# Nanobody substitutions against a DUF29 domain-containing protein

Target, a DUF29 domain-containing protein: MEELLELRQFLEQGKIHEALLLVDELEEMSLSDKINKIDSYGVILLIHLIKQKAEKRSTRSWDVSIENTVREINKINKRRKSGGFYLNQAELIDILQQGYQVALKRAALEAFEGRYEAQELAAMVDQQETLTEALKLIQQ

Starting nanobody: QVQLQESGGGLVQPGGSLRLSCAASGDIVRFRYSGWYRQSPGKQRELVATISRKGTPFHVYSVKGRFTISRENAKNAWYLQMNSLKPEDTGVYYCHAKYRFSPDSWGQGTQVTVSS

This is the structural model for those sequences.
């Protein structure tokens, strides 16, 4: 694994700061499957929150989708042996922020039966409000 | 363990401003995230703002447009500029950092009181 060879080189050269940054990257790589799954569920969560806020309504189907995605995110994020969570609030919000534009584009295909482009839909929905609400739902 | 110390809290009238500072004992470029939480009496500690290692900020909706998080890597510090303060902003503000496998790091807290 090229990262392990690079780590060895940094350590042999006495570049401790660079080595520690690489260890931080390896930690993220070890969690990559969980992060990708949380990102996917996070996009689905955001799609439904965006539709709710844009249309100022909800449906039973949207409510169930929100509940299920929150449950799946928490299931993935829960540590089995030590308790607690793999990702904290700051890590979760960073993932949600990175997925927001994809969620907005997908929500625009559905909200108002696709009447509006994503940019127009964006004017109807506050991103920070939506992200704050998503984080609150995940934190229970 | 990294030590975090807040400063800049105090008593201020509604509409006033404060600037909170967090000084870290370690190299903050290693933090994946740095941020600010607050705790009002009788409530749980809540996120106020966070900034990623790459400098991407996030502010919770209740402080949008009034608070700004920033970071100075060279000084091992990050800040919360708080403008247009309201009584509901009253609470103890904690700086927060997260890196690697270590548990979350917290400061001891600084009191912010917004009242007439």
């Amino acid at each position: 694994m090229e990262e392990l060879l690079e780590l060895r080189q940094f350590l042999e050269q006495g570049k401790i700061h660079e080595a520690l940054l690489l260890v931080d990257e390896l930690e993220e790589m070890s969690l990559s499957d969980k992060i990708n799954k949380i990102d996917s569920y996070g996009v689905i969560l955001l799609i439904h929150l965006i539709k709710q806020k844009a249309e100022k309504r909800s449906t039973r189907s949207w409510d169930v989708s929100i509940e299920n995605t929150v449950r799946e995110i928490n299931k993935i994020n829960k540590r089995r042996k030590s308790g607690g969570f793999y990702l904290n609030q700051a890590e979760l919000i960073d993932i949600l922020q990175q997925g927001y534009q994809v969620a907005l584009k997908r929500a625009a295909l559905e909200a108002f039966e696709g009447r509006y482009e994503a940019q127009e839909l964006a004017a109807m929905v506050d991103q920070q409000e939506t992200l704050t609400e998503a984080l609150k739902l995940i934190q229970q | 363990q990294v030590q975090l110390q807040e400063s800049g809290g105090g008593l201020v009238q509604p509409g006033g401003s404060l600037r909170l500072s967090c000084a870290a004992s370690g190299d903050i470029v290693r933090f994946r995230y740095s941020g600010w939480y607050r705790q009002s009496p009788g409530k749980q500690r809540e996120l106020v703002a966070t900034i990623s290692r790459k400098g991407t900020p996030f502010h919770v909706y209740s402080v949008k447009g009034r608070f700004t998080i920033s970071r100075e890597n060279a000084k091992n510090a990050w800040y919360l500029q708080m403008n247009s303060l309201k009584p509901e902003d009253t609470g103890v503000y904690y700086c927060h950092a997260k890196y690697r496998f270590s548990p979350d790091s917290w400061g001891q807290g600084t009191q912010v009181t917004v009242s007439s």

All structures and effects described here are model predictions, and none has been tested by experiment.

## 1. V29->A/T56->S

Binder V29, in CDR1, has no lasting target contact, while T56, in CDR2, grazes target Q97. When V29->A/T56->S is introduced, predicted binding holds steady. Neither new residue engages the target, and binder P57 loses its backbone hydrogen bond to Q97 at no evident cost. The starting sequence remains the working design.

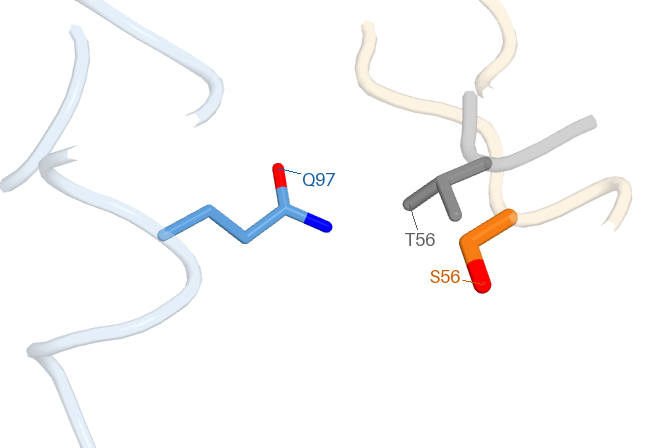
T56->S beside target Q97, with the old side chain gray, the new one orange and the target blue. In every panel, a dashed line is a polar contact in that particular model; the discussion ignores those that don't recur across predictions.

## 2. P57->V/R100->Q

Binder P57, in CDR2, bonds to target Q97 through its backbone, and R100, in CDR3, brushes target E27. With both substitutions, engagement is expected to be greatly enhanced, and the mutant becomes the working design. V57 keeps the bond, Q100 brushes target E28, and binder H59 gains a backbone hydrogen bond to target Q128. CDR2 may sit better, though neither substitution can be credited alone.

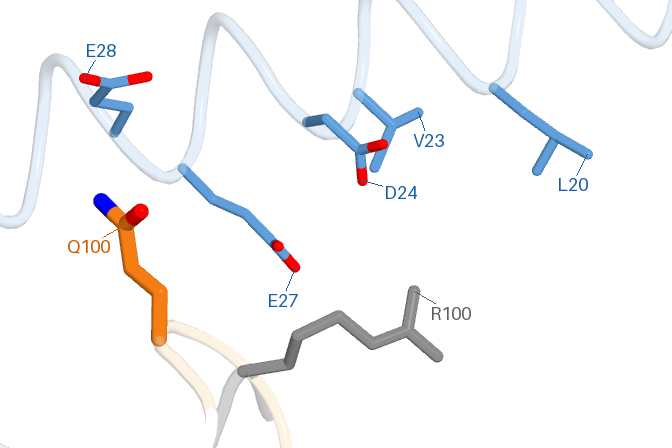
R100->Q near target D24, E27 and E28.

## 3. Y33->F/D104->R

Binder Y33, in CDR1, lies against target A90, E91 and D94, hydrogen-bonding to the last. CDR3's D104 bonds to target N88. After the substitutions, predicted affinity is much lower, and both are dropped. F33 loses A90 and the hydrogen bond, R104 reaches target E91 and the Y86 backbone instead, and the pose shifts. Either change could displace the binder.

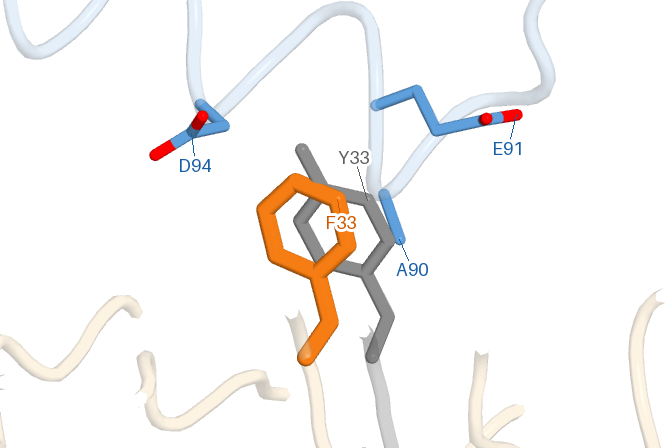
Y33->F beside target A90, E91 and D94.

## 4. F31->L/Y33->E/Q100->R

In CDR1, F31 has no steady partner and Y33 meets the target's A90–D94 stretch, while CDR3's Q100 grazes target E28. Carrying all three substitutions, the nanobody is predicted to bind far worse than the working design, which stays. No reliable pose emerges. Glutamate beside the target's acidic E91 and D94 is a plausible but unisolated cause.

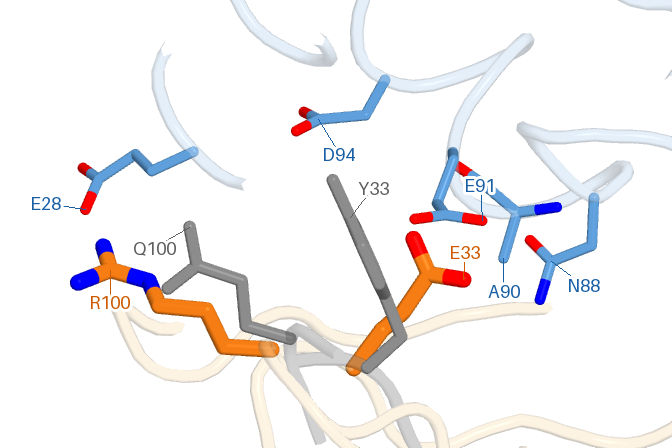
Y33->E/Q100->R overlaid on the earlier pose, near target E28, E91 and D94.

## 5. V57->Q/F58->S

In CDR2, the V57 backbone bonds to target Q97, and F58 rests against target I93, Q97, Q128 and L131. When both are replaced, modelled binding declines sharply, and the mutant is set aside. It cannot be placed with confidence, perhaps because small, polar serine leaves a partly hydrophobic patch uncovered.

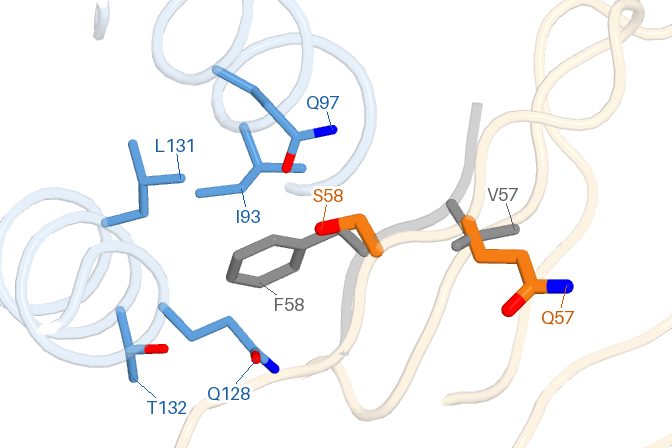
V57->Q/F58->S overlaid on the earlier pose, near target I93, Q97 and L131.

## 6. Y33->I

Binder Y33 contacts target A90 and E91 and hydrogen-bonds to D94. If isoleucine takes its place, engagement is predicted to be enhanced, and the substitution is kept. I33 meets A90 and D94, binder R32 gains a salt bridge to E91, and framework L47 settles against target A90 and I93. The smaller side chain probably permits a closer fit that outweighs the lost hydrogen bond.

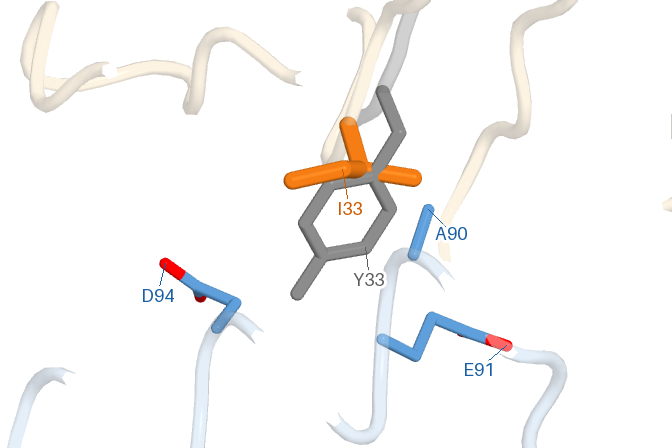
Y33->I beside target A90, E91 and D94.

## 7. I33->R/V57->N/F58->S

Binder I33 touches target A90 and D94, V57 bonds to target Q97, and F58 covers the target's I93/L131 patch. After these substitutions, computed affinity is much lower, and none is retained. The pose is uncertain. Removing the F58 ring is again a suspect, although a bulky arginine at 33 may contribute.

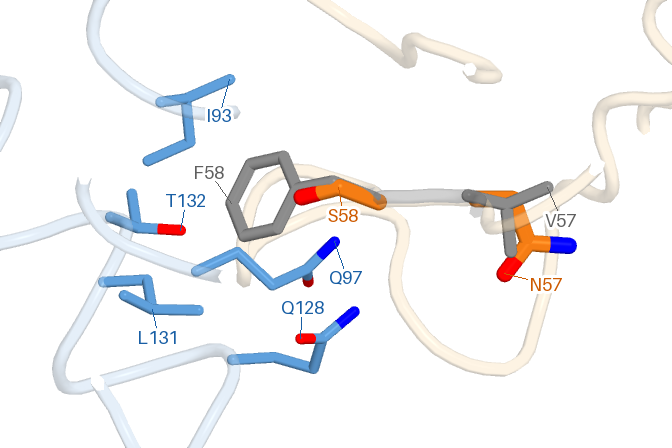
V57->N/F58->S overlaid on the earlier pose, near target I93, Q97 and L131.

## 8. T56->N

Binder T56 only skims target Q97. Carrying T56->N, the nanobody is expected to bind like the working design, which is unchanged. N56 lightly touches target D94, Q97 and Q98, while binder L47 leaves target Q89. These contacts seem too marginal to matter.

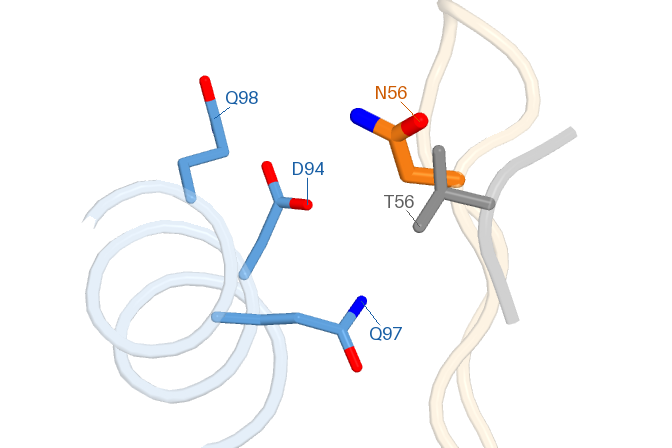
T56->N beside target D94, Q97 and Q98.

## 9. R32->V

Binder R32, in CDR1, forms a salt bridge with target E91. When valine is introduced, predicted binding falls steeply, so arginine stays. V32 finds no steady partner, and binder D104 now lies near the like-charged E91. Binder F58 also loses target Q128, and binder K98 its bond to the target's Y86 backbone. Arginine probably both offsets local negative charge and steadies neighboring contacts.

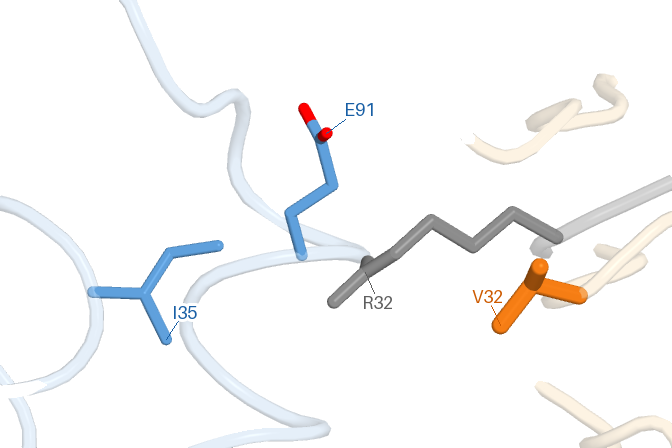
R32->V with target I35 and E91.

## 10. Q100->G/S102->G/D104->E

In CDR3, Q100 now grazes target L31, S102 has no lasting contact, and D104 hydrogen-bonds to target N88. With these substitutions, engagement is expected to improve, and all three enter the working design. G100 skims target D24, E27 and E91, G102 remains free, and E104 rests against N88. Glycine may let the loop settle more easily, but the contacts do not clearly explain the gain.

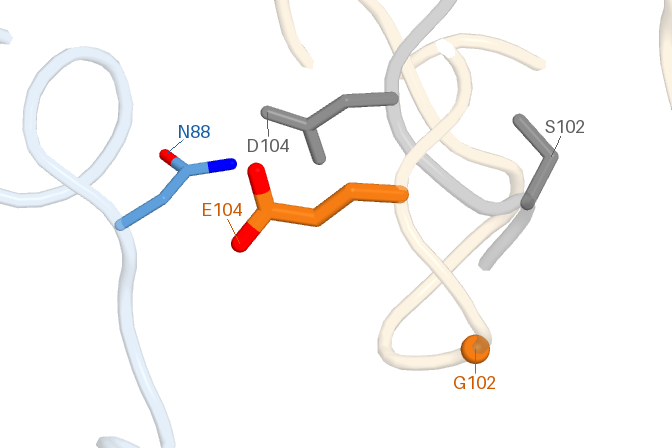
S102->G/D104->E with target N88.

## 11. V57->P

Binder V57 hydrogen-bonds to target Q97 through its backbone. After reversion to proline, predicted affinity is about the same, and valine stays. The bond persists, presumably because it needs no particular side chain. This suggests that R100->Q mattered more in mutant 2, although the background has since changed.

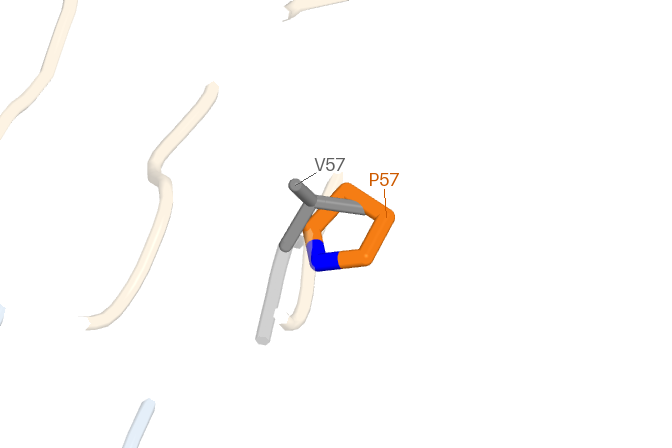
V57->P, with no target residue close enough to draw.

## 12. V29->S/T56->N/K98->S

Binder V29 now brushes target H17 and L21, T56 grazes target Q97, and CDR3's K98 pairs with target E91. Carrying these substitutions, the nanobody is predicted to bind like the working design, which is retained. S29 and N56 lack steady contacts, and S98 hydrogen-bonds to E91. Binder R32 loses its bridge and F58 its Q97 contact, but new contacts from binder L47 to target Q89 and binder F101 to E91 may compensate.

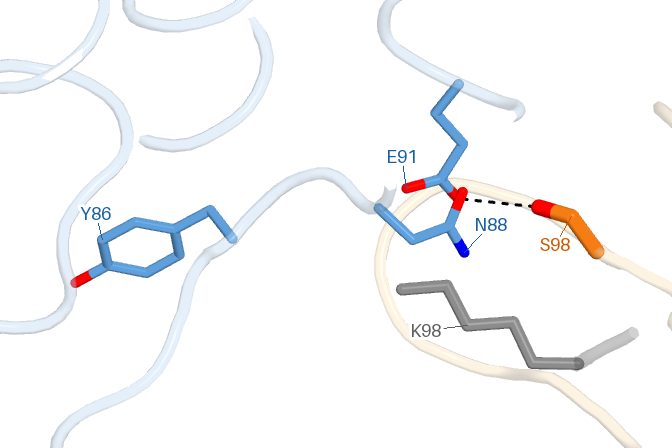
K98->S near target Y86, N88 and E91.

## 13. D27->N/I33->R/R53->H

In CDR1, D27 hydrogen-bonds to target H17 and I33 lies against target A90, E91 and D94. CDR2's R53 has no steady partner. When all three are replaced, modelled binding declines markedly, and the mutant is discarded. N27 and H53 make no lasting contact, and R33 forms a salt bridge to D94 while binder R32 loses its own to E91. Crowding at 33 or the missing H17 bond could be responsible.

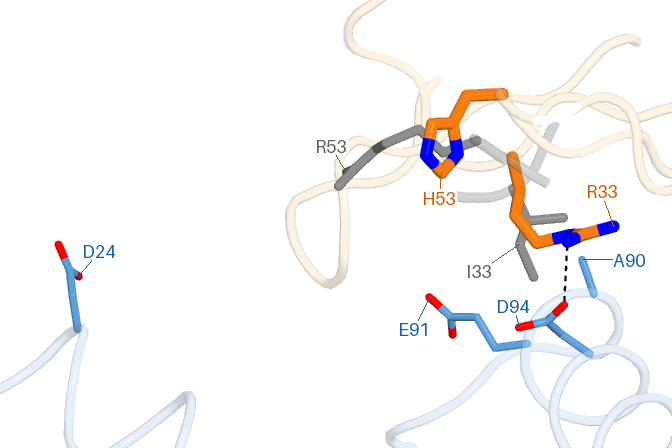
I33->R/R53->H with target D24, A90, E91 and D94.

## 14. T56->N

Binder T56 still grazes target Q97. If the binder takes on asparagine here, engagement is predicted to be preserved, and threonine stays. N56 merely brushes target D94, consistent with a peripheral position.

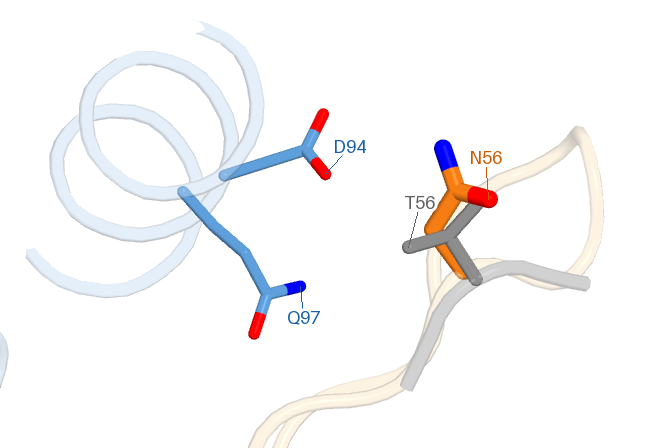
T56->N beside target D94 and Q97.

## 15. V57->P/F101->G

Binder V57 bonds to target Q97, while CDR3's F101 lies against target E27, E28, L31, I35 and L87. After both substitutions, computed affinity is essentially unchanged, and neither is adopted. P57 keeps the backbone bond, but G101 only skims E27, E28 and L31. The contacts do not explain why losing the ring is tolerated.

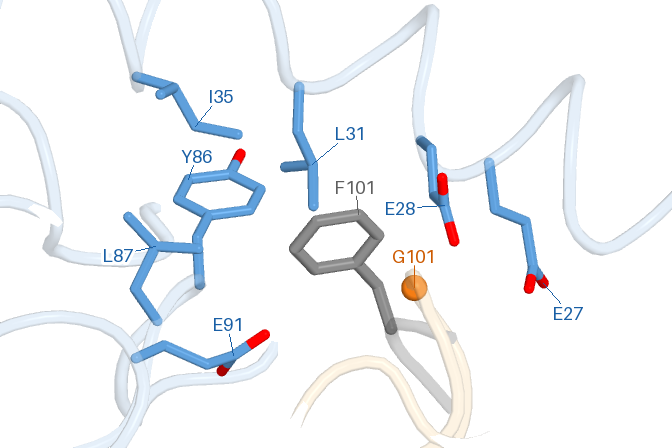
F101->G near target E27, E28, L31, I35 and L87.

## The final design and the target's preferences

The best design is mutant 10, which carries Y33->I/P57->V/R100->G/S102->G/D104->E overall and is predicted to bind far better than the starting nanobody.

Final sequence: QVQLQESGGGLVQPGGSLRLSCAASGDIVRFRISGWYRQSPGKQRELVATISRKGTVFHVYSVKGRFTISRENAKNAWYLQMNSLKPEDTGVYYCHAKYGFGPESWGQGTQVTVSS

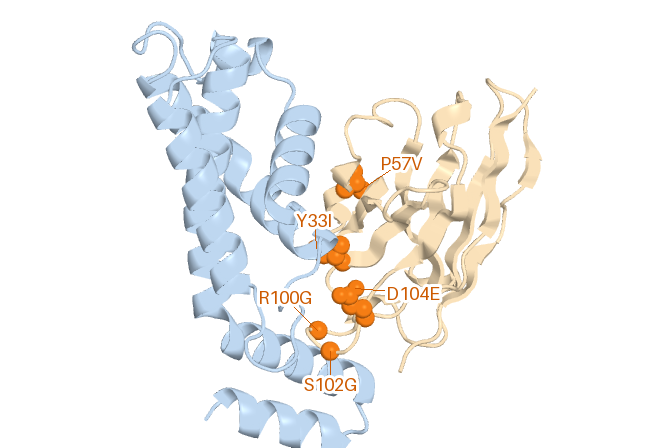
The final complex, with the target pale blue, the binder pale orange and the substituted side chains as orange spheres.

The predictions favor arginine at binder position 32, near target E91, and a compact hydrophobic residue such as isoleucine at 33. Single substitutions support both. They also favor a large nonpolar side chain at 58, over target I93 and L131, and a small or neutral one at 100, though that evidence comes from combined substitutions. Binder R30 and K64 pair with target D24 and D126, and framework Y37 and Y61 add packing, but none of these is varied. Binder positions 29, 56, 57, 98 and 101 appear more tolerant.

The predictions argue against removing R32 and, less directly, against a charged residue at 33 or serine at 58. Although the site is acidic, extra positive charge is no shortcut: every mutant that introduces an arginine, always alongside other substitutions, is predicted to bind far worse.